The target is a bacterial thioredoxin.

Target sequence: MMQAISETDFDEMLHRSEGLVLVDFWADWCGPCSSVGPVLEELAPSYEGQVDFYKVDADKNQQLMRAFGVKSIPTVLLLKPREGGADVVGQLVGSSPMPTYRALIERALNPPPTLMQRFLGLFGSRS

Starting nanobody, numbered sequentially along its chain: EVQLLESGGGLVQAGDSLRLSCAASGRTSSLLTMGWFRQAPGKEREFVAAINLIIGFTYYADSVKGRFTISRDNAKNTVYLQMNSLKPEDTAIYYCAASREGPITNSLSESDADYWGQGTQVTVSS

Every structure and outcome here is a model's prediction, and none has been checked in the lab.

## Mutant 1: G102I

The swap G102I, in the nanobody's CDR3 loop, gave a better predicted binder than the starting design. Gly102 had made no steady contact, whereas Ile102 brushed the target's Ala67 and Gly69, where a helix runs into a loop. A branched hydrocarbon side chain may have covered a little more surface or stiffened CDR3. This mutant became the current lead.

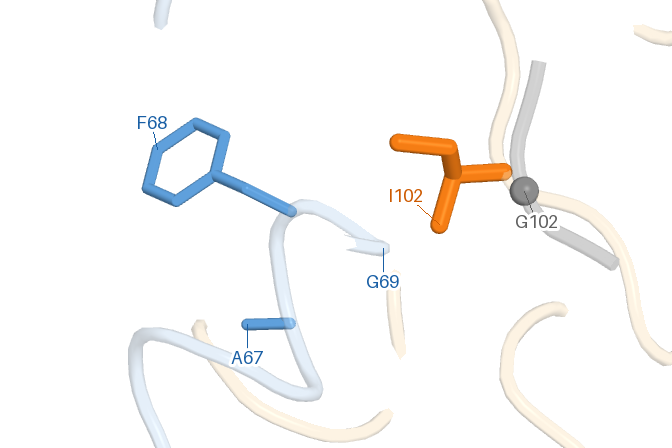
G102I near target Ala67, Phe68 and Gly69, with the old binder laid onto the new pose, the old residue gray, the new one orange and the target's residues blue. Dashes in these pictures mark polar contacts in a single prediction; the text goes by what most predictions agree on, which may be fewer bonds.

## Mutant 2: L32D+F57L

L32D+F57L ranked far worse than the current lead. In CDR1, Leu32 had rested against the target's Arg66, while Phe57 in CDR2 had nestled among target Leu14, Phe68, Gly85 and Ala86. The mutant could not be placed reliably on the target. Leucine may have been too small to replace the ring, or aspartate a poor substitute for a greasy side chain, even near an arginine.

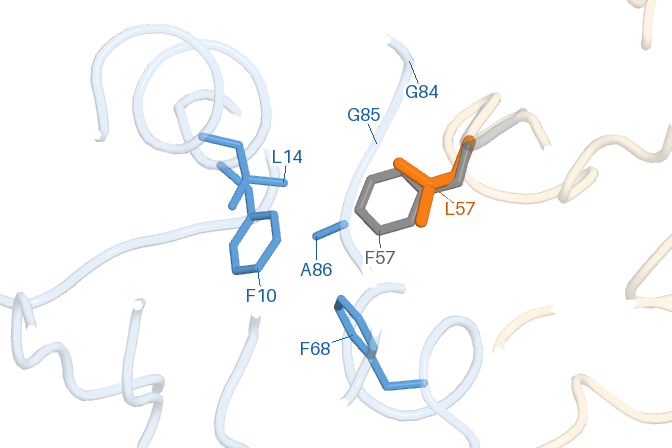
F57L laid onto the earlier pose, with target Phe10, Leu14, Phe68 and Gly84 to Ala86.

## Mutant 3: G56I+T105H

With G56I+T105H, the nanobody was expected to be a weaker binder. Gly56 in CDR2 had grazed the target's Gly84, and Ile56 leaned on target Asp11 instead, an unpromising match of hydrocarbon and charge. In CDR3, His105 gave up the faint contact Thr105 had made with target Asp87. The binder's Tyr59 also came off target Arg82, though it was unclear which change mattered.

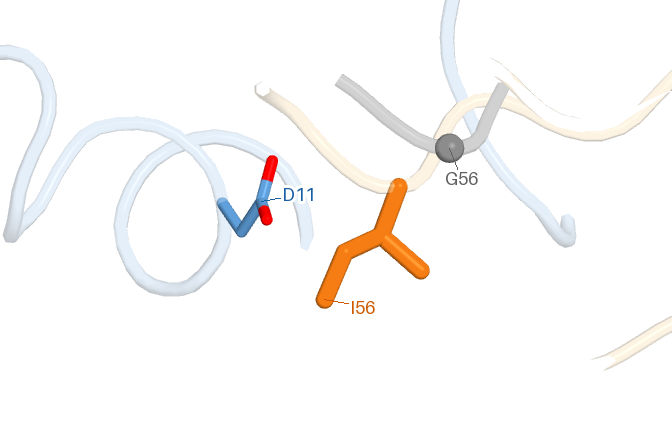
G56I beside the target's Asp11.

## Mutant 4: F57M+T105R

F57M+T105R was predicted to be very harmful, and no trustworthy complex emerged. Methionine is hydrophobic, but it lacks the flat, rigid face that the binder's Phe57 had offered to target Leu14 and Phe68. Arginine brought a long, charged side chain to a binder position that had only skimmed target Asp87. Either swap could have been responsible.

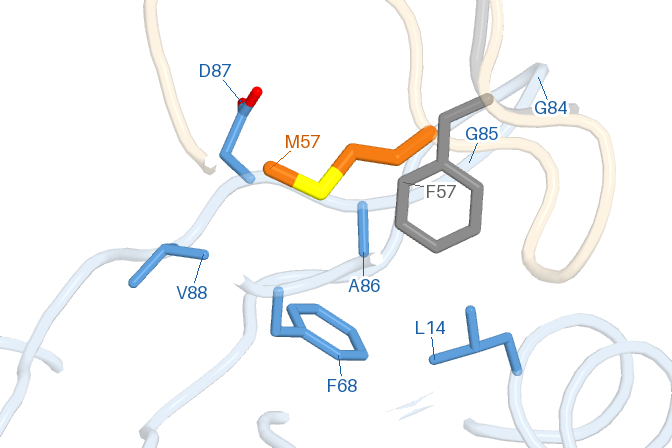
F57M with target Leu14, Phe68 and Gly84 to Val88.

## Mutant 5: L32V+E101D

L32V+E101D ranked better and became the current lead, with G102I retained. Both swaps shortened a side chain. Leu32 had pressed against the target's Arg66, while Val32 touched it and neighboring Ala67 only lightly. In CDR3, Glu101 had lacked a steady partner, but Asp101 formed a salt bridge with Lys71 in a target loop. The shorter acid may have held its charge in a more useful spot, although a contribution from valine could not be excluded.

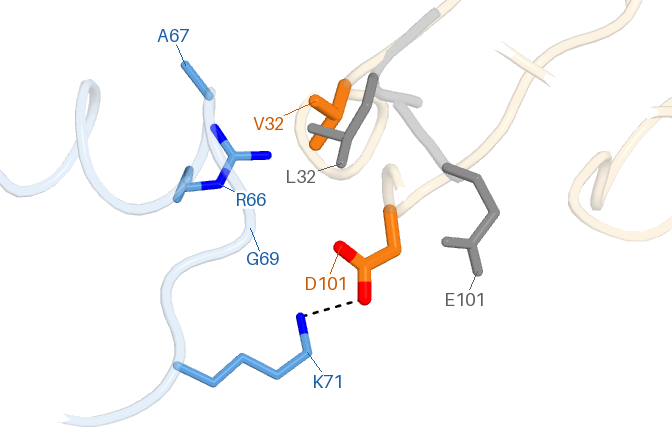
L32V+E101D with target Arg66, Ala67, Gly69 and Lys71.

## Mutant 6: I55F+I102L

A far poorer predicted binder came from I55F+I102L. Ile55 in CDR2 had sat on the target's Ala67 and Phe68. The bulkier Phe55 kept the first of these, left the second and reached target Phe10 and Leu64.

In CDR3, Leu102 lost the light contacts of Ile102, while Ile104 settled against target Ala67 and Phe68 and made a backbone hydrogen bond to that alanine. This looked like a rearranged interface whose new contacts did not make up for the old fit.

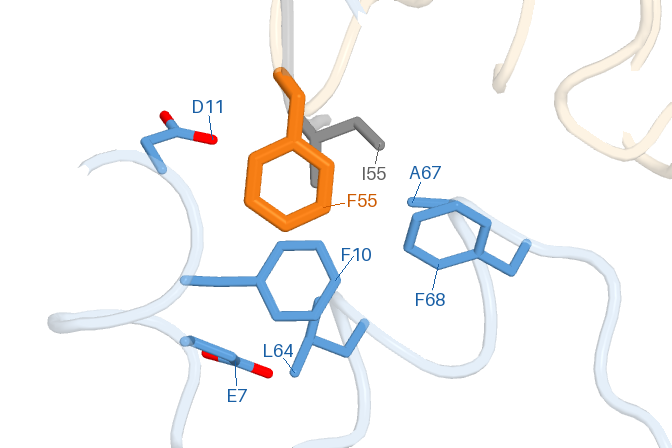
I55F among target Glu7, Phe10, Asp11, Leu64, Ala67 and Phe68.

## Mutant 7: I104Q+T105P

I104Q+T105P was predicted to be harmless, but brought no clear gain and was not kept. The binder's Ile104 had only just reached target Val88 and Gln91, and Gln104 found no steady partner. Position 105 had none before or after, while the binder's Ile102 drew closer to target Ala67. Tolerance of such different chemistry suggested that this stretch of CDR3 carried little of the interface.

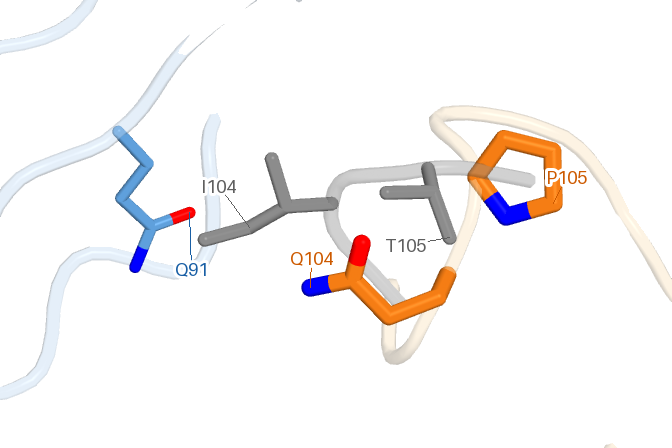
I104Q+T105P near target Gln91, with the old binder laid onto the new pose.

## Mutant 8: V32Q+I102Y

The pair V32Q+I102Y was expected to make a much weaker binder. Val32 had lightly touched the target's Arg66 and Ala67, and Ile102 the target's Ala67 and Gly69. Both replacements were larger and more polar, and may have crowded the end of that helix. With no dependable structure for the mutant, this remained a guess.

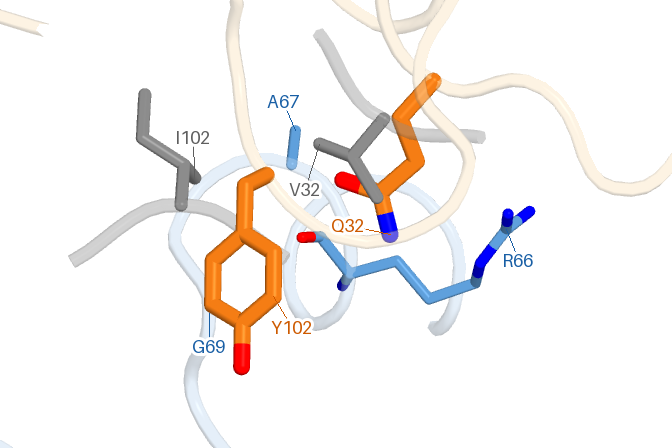
V32Q+I102Y with target Arg66, Ala67 and Gly69.

## Mutant 9: G56M+I104V

G56M+I104V ranked about level with the current lead, which stayed in place. Met56 grazed the target's Gly84 just as glycine had, and Val104 lost isoleucine's marginal contacts. Elsewhere, the binder's Pro103 came to lie on target Ala67 and Gly69, and its Thr105 on target Phe68, while its Ser29 lost a backbone hydrogen bond to target Arg66. The gains and losses may have roughly canceled.

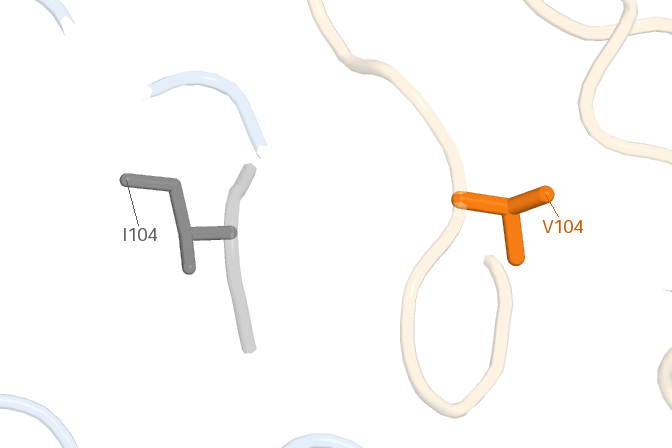
I104V, with the old binder laid onto the new pose and no target residue near enough to draw.

## Mutant 10: I54R+F57Y

Combining I54R+F57Y in CDR2 gave a far poorer predicted binder, with no convincing placement on the target. Ile54 had lain along the target helix at Gln63, Arg66 and Ala67, so an arginine there risked repulsion from Arg66. Tyr57 kept the binder's aromatic ring but added a hydroxyl, which can be costly to bury without a partner. The two possible costs could not be separated.

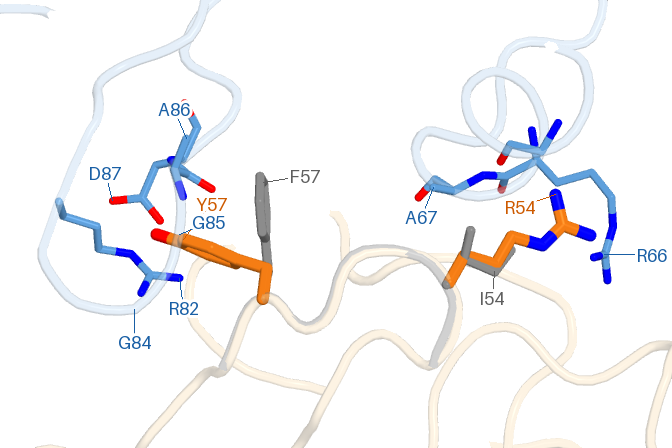
I54R+F57Y laid onto the earlier pose, with target Gln63, Arg66, Ala67, Arg82 and Gly84 to Asp87.

## Mutant 11: T33I+P103G

T33I+P103G was predicted to be helpful, and both swaps joined the current lead. Neither position 33 in CDR1 nor position 103 in CDR3 held a steady target contact, before or after. The binder's Val32 now sat more firmly on target Arg66, while its Tyr59 slipped off target Arg82. These contacts did not clearly explain the gain, which may have come indirectly from changes in loop shape or flexibility.

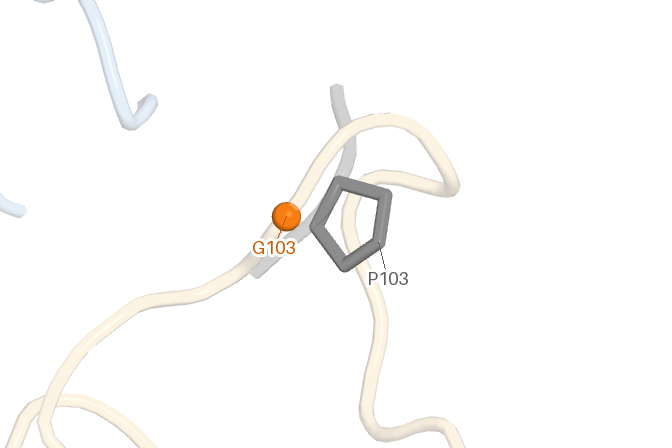
P103G, with no target residue close enough to show.

## Mutant 12: D101R

On its own, D101R ranked worse. The binder's Asp101 had formed a salt bridge with target Lys71, and Arg101 made no lasting contact. Reversing the charge removed an attraction and may have added repulsion. Because nothing else was swapped, this was the cleanest evidence that aspartate suited the position.

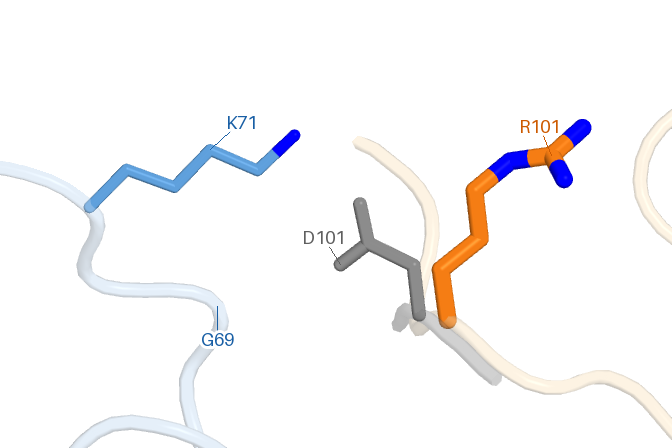
D101R near target Gly69 and Lys71.

## Mutant 13: F57V+D101Q

The mutant carrying F57V+D101Q was expected to be a much weaker binder, and its position on the target was uncertain. Valine probably could not span the patch around target Leu14 and Phe68 as the binder's Phe57 had. Glutamine can form hydrogen bonds, but has no charge to sustain the salt bridge to target Lys71.

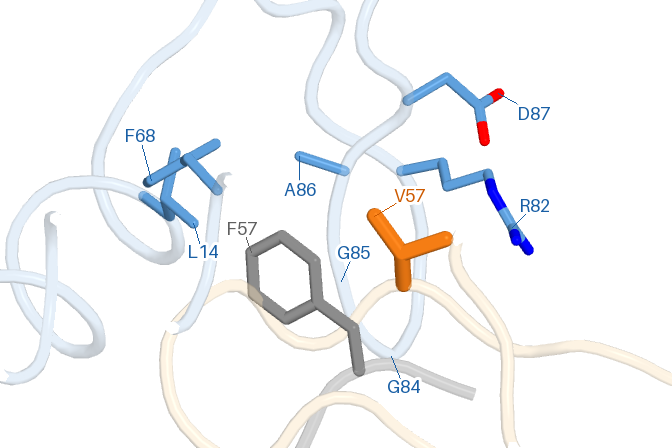
F57V with target Leu14, Phe68, Arg82 and Gly84 to Asp87.

## Mutant 14: V32Y+D101E

V32Y+D101E ranked far below the current lead and yielded no reliable complex. Tyrosine may have been too bulky for the spot where the binder's Val32 met target Arg66. Glutamate preserved the negative charge at binder position 101, but it had made no steady bridge to target Lys71 earlier, so side-chain length may have mattered too.

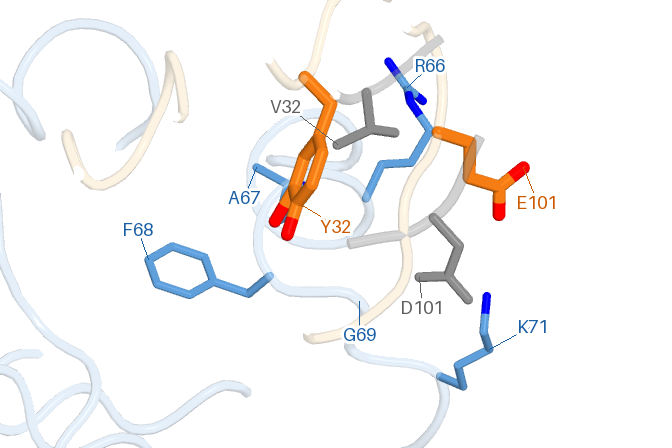
V32Y+D101E with target Arg66 to Gly69 and Lys71.

## Mutant 15: I55Y+F57H

Together, I55Y+F57H were predicted to be very harmful. The binder's Ile55 and Phe57 had both leaned on the target's Phe68, forming a small hydrophobic cluster. Tyrosine added bulk and a hydroxyl, while histidine offered a smaller, more polar ring. Disruption of the cluster was a plausible cause, though the mutant had no credible binding geometry to inspect.

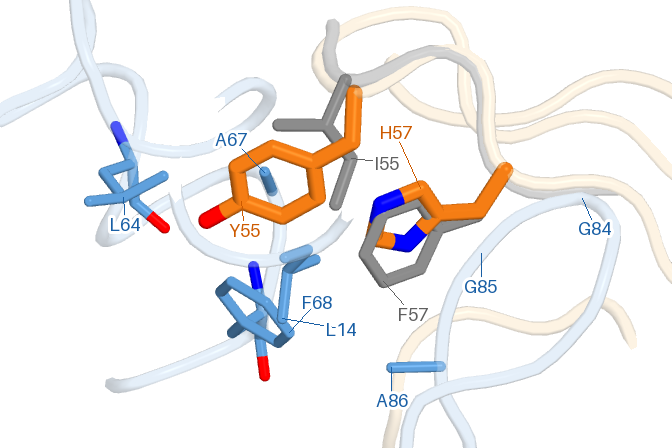
I55Y+F57H laid onto the earlier pose, with target Leu14, Leu64, Ala67, Phe68 and Gly84 to Ala86.

## Mutant 16: T105S

T105S left the ranking essentially unchanged and was not carried forward. Neither threonine nor serine at this CDR3 position held a steady contact with the target, so removing a methyl group presumably cost little.

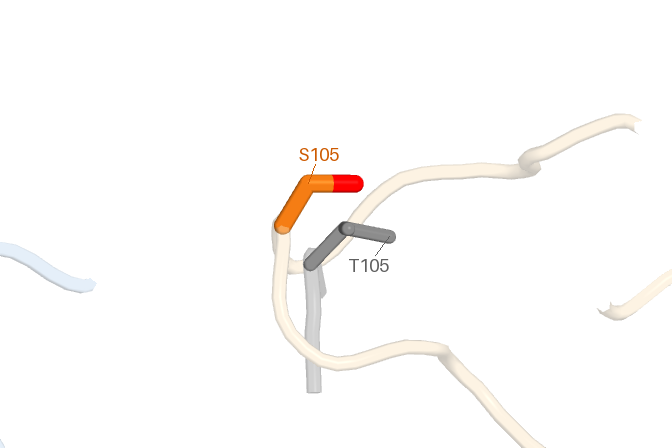
T105S, with no target residue within drawing range.

## Mutant 17: V32N+I55L

V32N+I55L made a much poorer predicted binder that could not be positioned with confidence. Asparagine put a polar amide where the binder's Val32 had rested on target Arg66. Leucine kept the size and greasiness of Ile55 but moved its branch point, which may have altered the fit against target Ala67 and Phe68. Neither swap was tried alone.

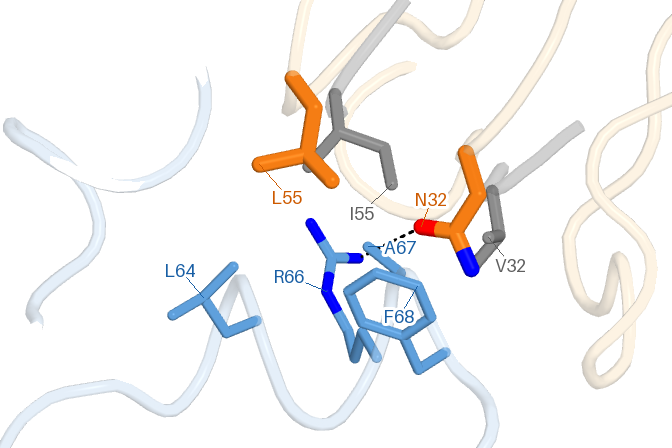
V32N+I55L with target Leu64, Arg66, Ala67 and Phe68.

## Mutant 18: I55E+D101V

I55E+D101V ranked far worse, again without a dependable complex. Glutamate introduced a charge where the binder's Ile55 had covered the target's nonpolar Ala67 and Phe68. Valine removed the charge with which Asp101 had paired with target Lys71. The chemistry appeared mismatched at both sites.

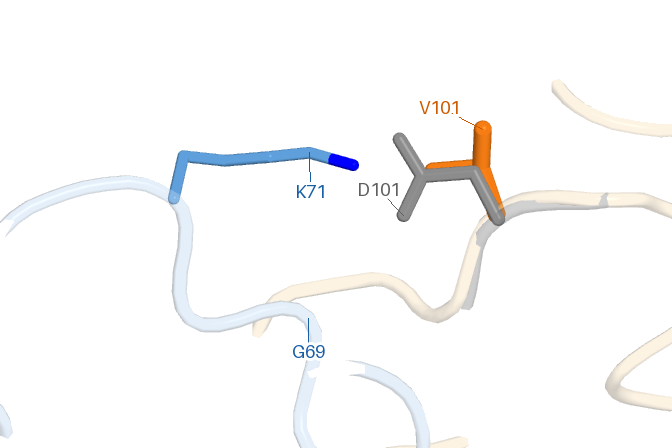
D101V laid onto the earlier pose, near target Gly69 and Lys71.

## The final design

The best design overall was mutant 11, carrying L32V+T33I+E101D+G102I+P103G. It ranked far better than the starting nanobody, and its interface was predicted with confidence.

Final sequence: EVQLLESGGGLVQAGDSLRLSCAASGRTSSLVIMGWFRQAPGKEREFVAAINLIIGFTYYADSVKGRFTISRDNAKNTVYLQMNSLKPEDTAIYYCAASRDIGITNSLSESDADYWGQGTQVTVSS

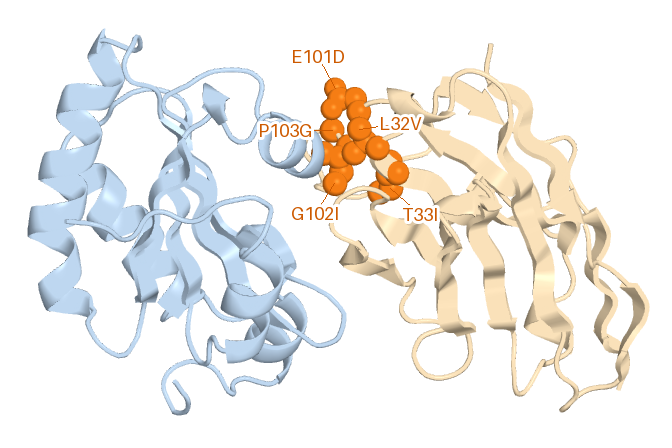
The whole final complex, with the target pale blue, the binder pale orange and the side chains that differ from the start as orange spheres.

## What this target wants

The predictions favored a hydrophobic CDR2, with Ile54 along the target helix at Gln63, Arg66 and Ala67, Ile55 on target Ala67 and Phe68, and Phe57 against target Leu14, Phe68, Gly85 and Ala86. Every mutant that altered one of these binder residues ranked far worse, although each carried a second swap. Hydrogen bonds framed this core, from the binder's Ser30 backbone to target Arg66, its Asn52 to the backbone of target Ala67, and its Thr58 backbone to target Arg82 and Gly84.

Around the core, the favored binder had a compact nonpolar residue such as Val32 on target Arg66, the short acid Asp101 opposite target Lys71, and Ile102, which in the final design lay against target Phe68. Its Asn106 also rested on target Val88. Ile33 and Gly103 were favored as a pair without steady contacts of their own, while positions 104 and 105 tolerated several substitutions.

The predictions argued most directly against a positive charge at binder position 101. On the evidence of paired swaps, they also discouraged polar or bulky residues at 32, changes of shape or charge at 54 and 55, and replacing the phenylalanine at 57.